Varying an antibody against a helix-turn-helix protein

A lone tryptophan sits in a loop near the start of our target, a helix-turn-helix domain-containing protein from Bacillota. Both chains of our binder, an antibody Fv, gather around its broad ring.

The target sequence: MFNIAWKGADTLLKSNEAYKLVFREYPDVVNVEQMCEMLGGISTKTGYRLLKQNKIKHFKIGRSYKIPKLHIFEYLDVVQESNA

The starting antibody: VH: EVQLVQSGAEVKKPGSSVKVSCKASGGRFINYFYSWVRQAPGQGLEWMGAIMLKAGYANYAQKFQGRVTITADESTSTAYMELSSLRSEDTAVYYCARGKIYKGYFQYWGQGTLVTVSS VL: NFMLTQPHSVSESPGKTVTISCTRSSGSIRRFGAQWYQQRPGSAPTTVIYENSKRASGVPDRFSGSIDSSSNSASLTISGLKTEDEADYYCQSSDFRTGLFVFGGGTKLTVL

The predicted pose of the binder on its target:
Amino acid sequence: MFNIAWKGADTLLKSNEAYKLVFREYPDVVNVEQMCEMLGGISTKTGYRLLKQNKIKHFKIGRSYKIPKLHIFEYLDVVQESNA
Amino acid sequence: EVQLVQSGAEVKKPGSSVKVSCKASGGRFINYFYSWVRQAPGQGLEWMGAIMLKAGYANYAQKFQGRVTITADESTSTAYMELSSLRSEDTAVYYCARGKIYKGYFQYWGQGTLVTVSS
Amino acid sequence: NFMLTQPHSVSESPGKTVTISCTRSSGSIRRFGAQWYQQRPGSAPTTVIYENSKRASGVPDRFSGSIDSSSNSASLTISGLKTEDEADYYCQSSDFRTGLFVFGGGTKLTVL
């Protein structure tokens, strides 16, 4: 048994729904350590690698990486990606 | 329908290694984590570790650090678990299981692979 | 790291209700989540309850999951017990910050 049980779990969310339902305890823009927790407890070394390789959309303030939760949701297939 | 199909039963001698495969069908392979969970005869379920392919990261339970290696081959949609320096207490059924990266639960389970370690 | 503690066994008569507990030793079980799996002899586990209280498809509604934050525990409740409910039941929780997963020791349910 399997596909019906997980139909809702695989359905993409609109971005406003994702902000209300997923990772609510994290701020709308996170640092690298918080991003790593959200990605399943990966190391910060791996987190910086993903950012340096532009795998996850982000911006910098000075030398600090800032990652909007939306881009983490997109990376994790929680929401439909924005079209280019 | 997603299915996880594991490789067949193995009989191994102490001190050797075993590598069990778990082939996934359906869905995107890279958007999931694949865990390995074992169960010794008459015992409970024991999580060994998982691989998160999208991040290129594997994490292991402390008990198995240094003896277990979890890998995956994206081109064949197959996850692998290799356990080295086998002992008789490693005799168990080894299950693969998968879920979404950001979820803390397993959606699908493989059928299990019996590994018997005997001299 | 944390542990999940379950009773070793529980039993009850057909038609009655049983509750299986699962206590997490540290960190909020509500926040980190609780899952329940059923395992029949000789079979792979199957998911019964996920994300504290959600039933997997095909699981009868007489199975329910709940959280008690004051005792930091999860419960699996099975009402209207049937003989086919006789199985081992495992709770599972995680620490999503570290990527670790932990199973409880399992509970053998006997339906007398």

Every structure and binding effect here is computed, not measured. Numbering runs sequentially along each chain, without an antibody scheme. Antibody residues are marked heavy or light, while unmarked ones, like that tryptophan, W6, belong to the target. Each trial mutates the incumbent, the best design so far.

Heavy A55 makes a backbone hydrogen bond to R49, and heavy Y108 lies against W6. Does A to S at heavy position 55, with Y to F at heavy 108, make a better or a worse binder? Worse, by prediction, with no reliable bound structure. One hydroxyl arrives as another leaves, and either could be responsible.

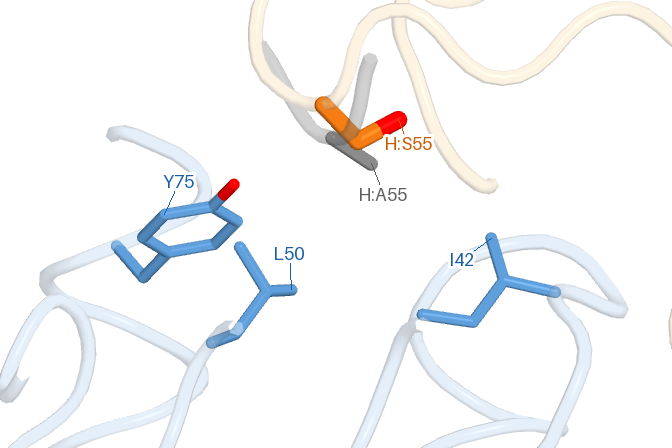
A to S at heavy 55 on the incumbent's pose, with the old side chain gray, the new one orange, and target I42, L50 and Y75 blue. In every panel, a dashed line is a polar contact in that particular model; the description keeps to bonds found in a majority of the models.

Heavy Y102, in CDR-H3, nestles among hydrophobic V22, F23, L76 and V78. Is Y to F at this position worth pursuing? No, it is predicted to bind worse, and its placement is uncertain. The ring survives, so the hydroxyl seems to matter, though the contacts don't show why.

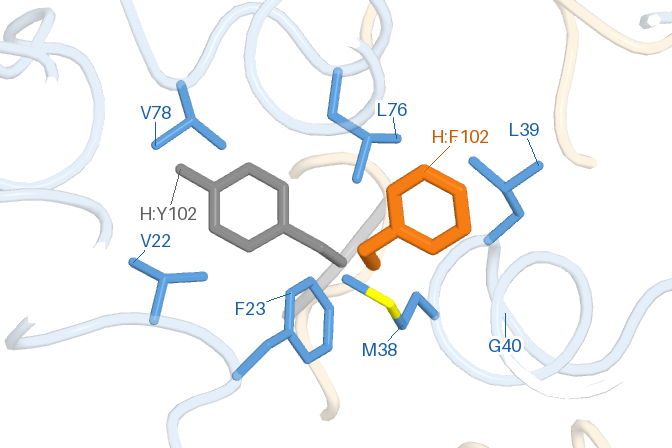
Y to F at heavy 102, overlaid on the incumbent's pose near V22, F23, L76 and V78.

Light G99, in CDR-L3, hydrogen bonds with G40, backbone to backbone. Would G to Q at light position 99 outcompete the incumbent? It is expected to lose, and finds no convincing fit. The loop may need glycine's flexibility or small size to approach so closely.

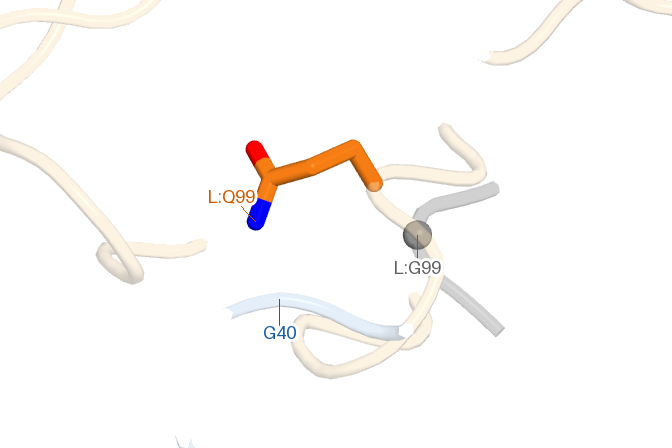
G to Q at light 99, overlaid beside G40.

Heavy K54, in CDR-H2, rests against Y75 and hydrogen bonds with it, while light A56 touches W6. Do K to V at heavy position 54 and A to V at light 56 help or hurt? They hurt predicted binding and leave the pose unsettled. Valine lacks lysine's reach and amino group, but crowding at W6 is also possible.

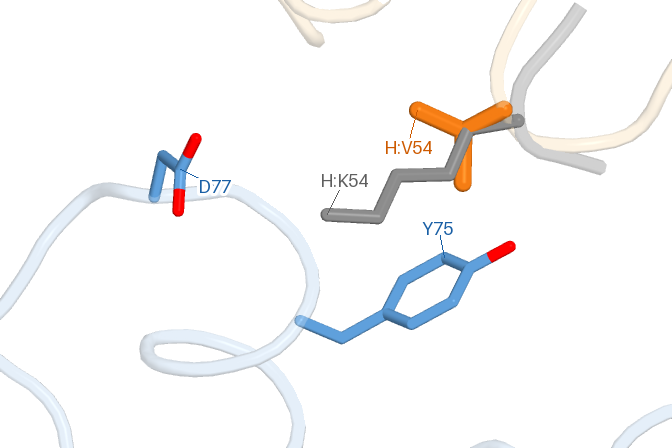
K to V at heavy 54, overlaid near Y75 and D77.

Light F96, in CDR-L3, shares a backbone hydrogen bond with G41. Is F to A at light position 96 worth following up? Not for binding, which is predicted to stay about the same, so the incumbent remains. The backbone bond persists, suggesting that the ring adds little.

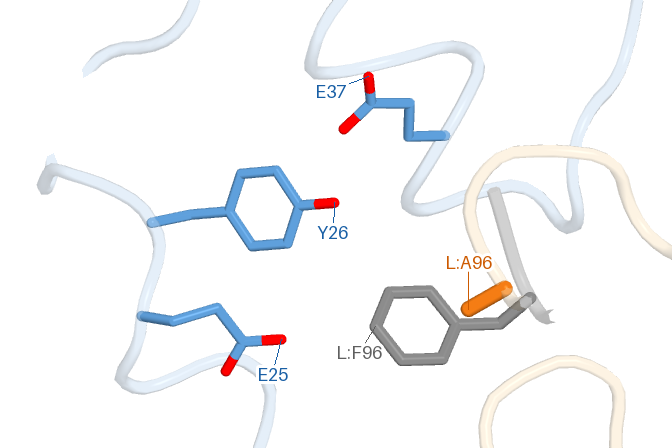
F to A at light 96, with E25, Y26 and E37.

Next door, light R97 leans on E37, in a target helix. Would R to S at light position 97 beat the incumbent? The prediction is that it would lose, with no dependable pose. A long, positive side chain probably suits this acidic neighbor better than a short, neutral one.

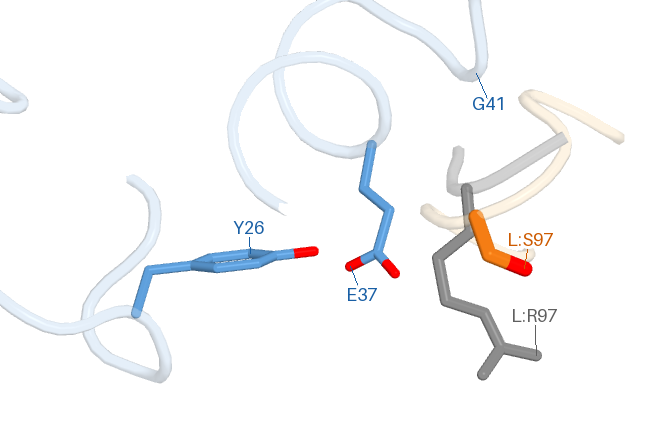
R to S at light 97, with Y26, E37 and G41.

Heavy Y57 contacts I42, and heavy Q107 holds W6 through packing and a backbone hydrogen bond. Is the binder better or worse with Y to F at heavy position 57 and Q to R at heavy 107? Worse, as modelled, and it cannot be placed reliably. The lost hydroxyl and the added charge are both suspects.

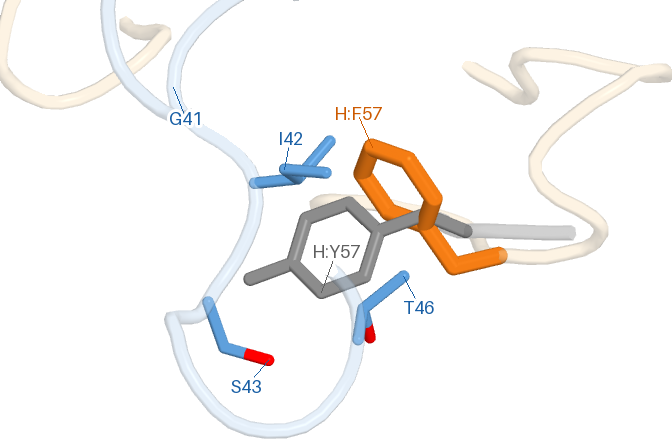
Y to F at heavy 57, overlaid near I42, S43 and T46.

Light T98 only grazes G40 and G41. Does T to L at light position 98 deserve pursuing? No, predicted binding falls, and no clear complex emerges. Such faint contacts explain little, though threonine may help shape CDR-L3.

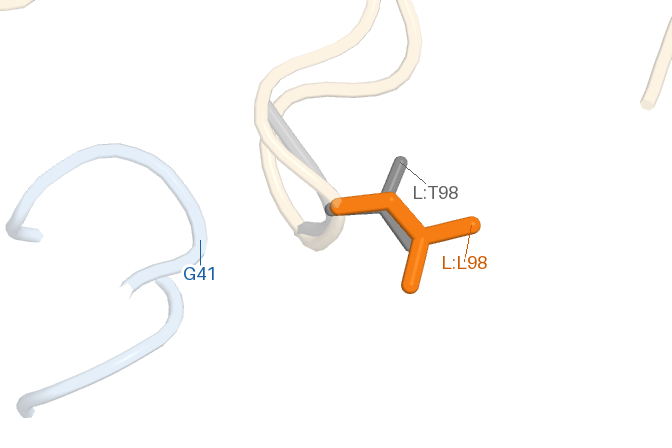
T to L at light 98, overlaid beside G41.

Heavy F106, in CDR-H3, just brushes W6. Would F to L at heavy position 106 win the target from the incumbent? Probably not; they are predicted to be evenly matched, and the incumbent stays. Leucine makes no lasting target contact, and heavy Q107 loses its backbone bond to W6, apparently at little cost.

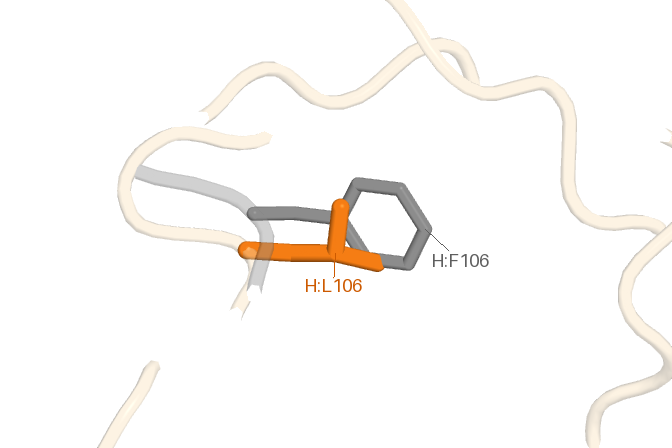
F to L at heavy 106, with no target residue near enough to draw.

Back in CDR-H2, heavy A55 bonds to R49 through its backbone. Does A to D at heavy position 55 strengthen or weaken binding? It weakens it in the prediction, leaving the pose in doubt. Aspartate might seem a natural partner for arginine, but this result and the serine trial both fit a spot that prefers something small and nonpolar.

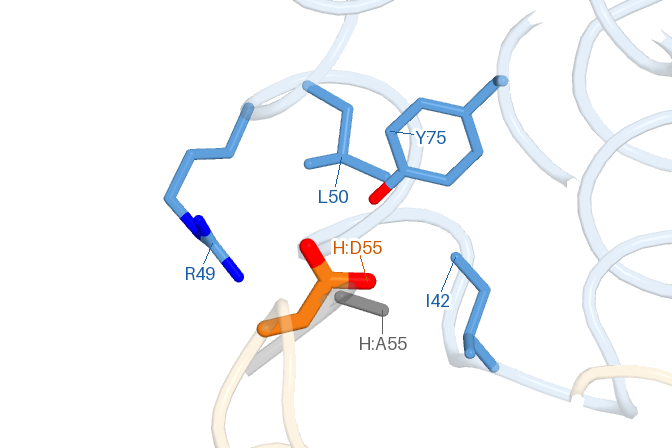
A to D at heavy 55, overlaid among I42, R49, L50 and Y75.

Heavy K54 holds Y75, and heavy Y102 covers the patch around F23 and L76. Is K to F at heavy position 54, with Y to G at heavy 102, worth taking further? No, it is expected to bind worse, and no trustworthy pose appears. Losing lysine's hydrogen bond or uncovering the hydrophobic patch could each explain that.

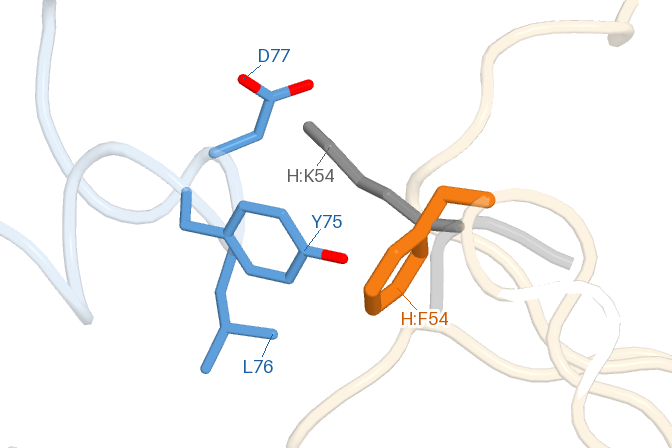
K to F at heavy 54, overlaid near Y75, L76 and D77.

Heavy K54 reaches the backbone of Y75 with its side chain. Would K to L at heavy position 54, on its own, outcompete the incumbent? It is predicted to lose, with its placement unresolved. Leucine offers greasy bulk but no side-chain hydrogen bond, which points to the value of lysine's charged tip.

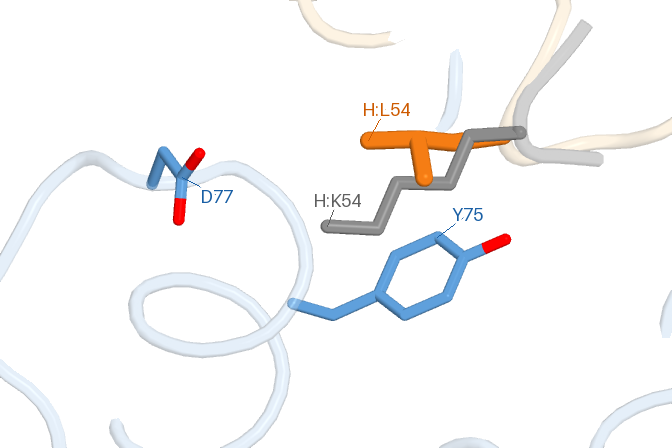
K to L at heavy 54, overlaid near Y75 and D77.

Light F96 meets G41 backbone to backbone. Does F to N at light position 96 give a better or a worse binder? A far better one, by prediction, and it becomes the incumbent. Asparagine keeps the G41 bond and adds hydrogen bonds to Y26 and the backbone of E37. Since alanine makes little difference here, the gain likely comes from the amide finding polar partners rather than from removing the ring.

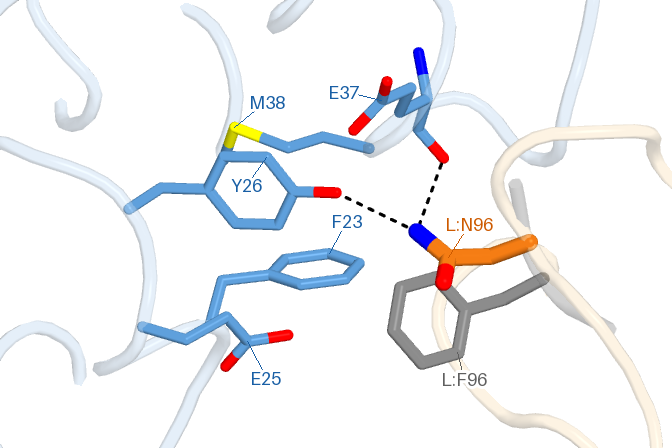
F to N at light 96, with F23, E25, Y26, E37 and M38.

In this incumbent, heavy Y32 hydrogen bonds to D10, and light R31 skims E25 and Y26. Is Y to L at heavy position 32, with R to E at light 31, worth pursuing? No, predicted binding is far worse, with no credible pose. Leucine cannot keep the hydrogen bond, and glutamate may repel E25, but the trial cannot separate these effects.

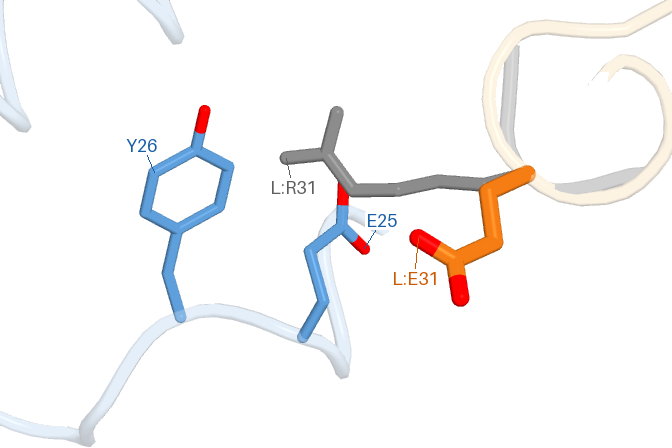
R to E at light 31, overlaid near E25 and Y26.

Heavy K100 bonds to the backbone of A9 and touches D10, while heavy Q107 sits against W6. Would K to R at heavy position 100, with Q to E at heavy 107, outdo the incumbent? Probably not; they are modelled as comparable, and neither mutation is kept. The A9 and W6 contacts survive, arginine forms a salt bridge with D10, and heavy K54 gains one with D77. However, heavy I101 lets go of L39, so gains and losses may cancel.

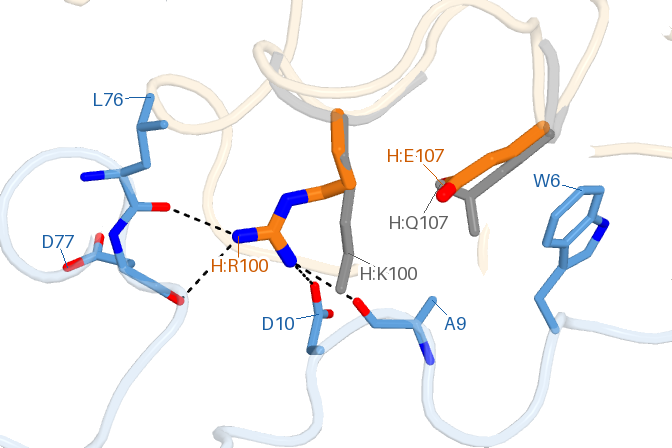
K to R at heavy 100 and Q to E at heavy 107, with W6, A9, D10 and D77.

The incumbent's heavy K54 still packs and bonds with Y75. Is K to W at heavy position 54 an improvement or a setback? A large predicted setback, with no well-defined complex. A big ring seems no substitute for a slender side chain with a positive, hydrogen-bonding end.

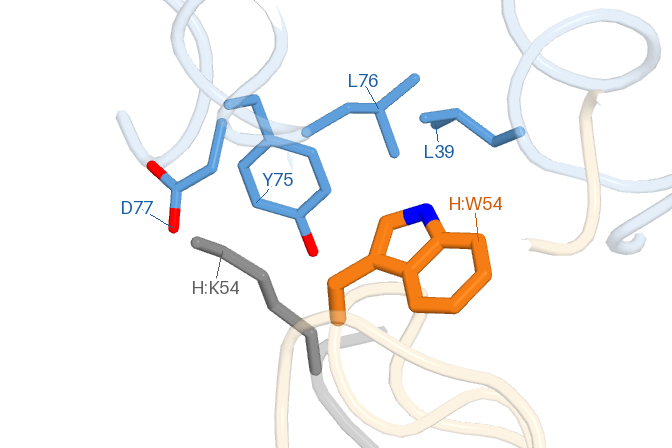
K to W at heavy 54, overlaid near L39, Y75, L76 and D77.

Heavy Y105 and the framework residue light Y50 both press against W6. Is Y to H at heavy position 105, with Y to P at light 50, worth keeping? Not for binding, which is computed to be about unchanged, so the incumbent stands. Neither new residue holds the target steadily, and the pose shifts. Heavy Q107 and light T47 stop packing against W6, and heavy R28 loses its salt bridge to D77. The contacts don't explain why these losses cost so little.

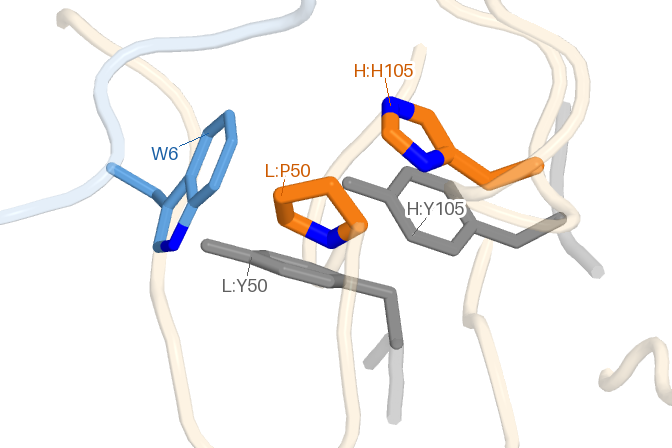
Y to P at light 50 and Y to H at heavy 105, with W6.

Heavy R28, in CDR-H1, pairs with D77, and heavy M52, in CDR-H2, lies across L39 and G40. Would R to K at heavy position 28, with M to I at heavy 52, outcompete the incumbent? Plausibly yes; it is predicted to bind better, and both mutations are kept. Lysine preserves the salt bridge, isoleucine touches only G40, and heavy K54 gains a salt bridge to D77. That bridge may help, but it also appears in an evenly matched variant, and neither mutation can be credited alone.

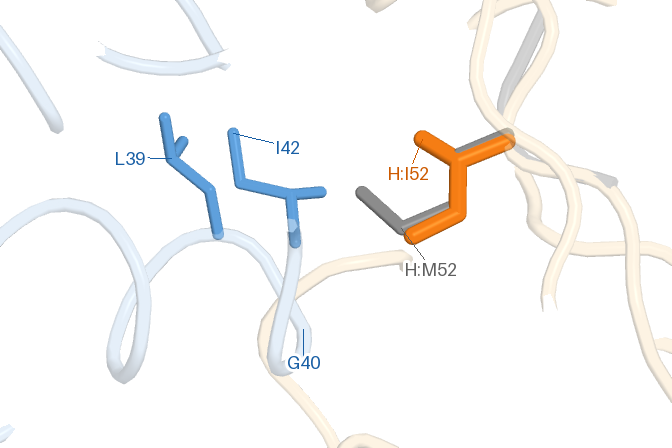
M to I at heavy 52, with L39, G40 and I42.

The best design overall therefore carries light N96, heavy K28 and heavy I52. It has a confidently modelled interface and is predicted to bind far better than the start.

Its sequence: VH: EVQLVQSGAEVKKPGSSVKVSCKASGGKFINYFYSWVRQAPGQGLEWMGAIILKAGYANYAQKFQGRVTITADESTSTAYMELSSLRSEDTAVYYCARGKIYKGYFQYWGQGTLVTVSS VL: NFMLTQPHSVSESPGKTVTISCTRSSGSIRRFGAQWYQQRPGSAPTTVIYENSKRASGVPDRFSGSIDSSSNSASLTISGLKTEDEADYYCQSSDNRTGLFVFGGGTKLTVL

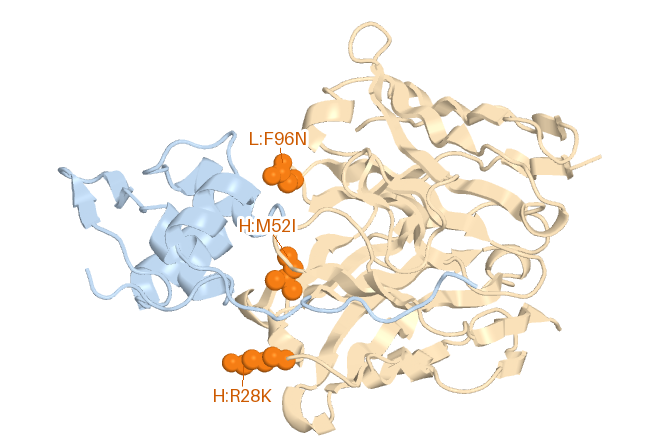
The final complex, with the target pale blue, the binder pale orange, and side chains that differ from the start as orange spheres.

What does this target want? The predictions most clearly favor a small amide at light 96, bonding to Y26 and E37, and lysine at heavy 54, beside Y75 and D77. They also favor tyrosine at heavy 102 on the hydrophobic patch and arginine at light 97 against E37. Lysine at heavy 28 and isoleucine at heavy 52 are favored as a pair, while heavy Y32 and a positive residue at heavy 100 attend to D10. Both chains surround W6, though some of that packing appears dispensable.

The predictions argue against hydrophobic replacements at heavy 54, aspartate at heavy 55, and extra bulk at light 98 or 99, where the antibody's loop runs close to the target's glycines.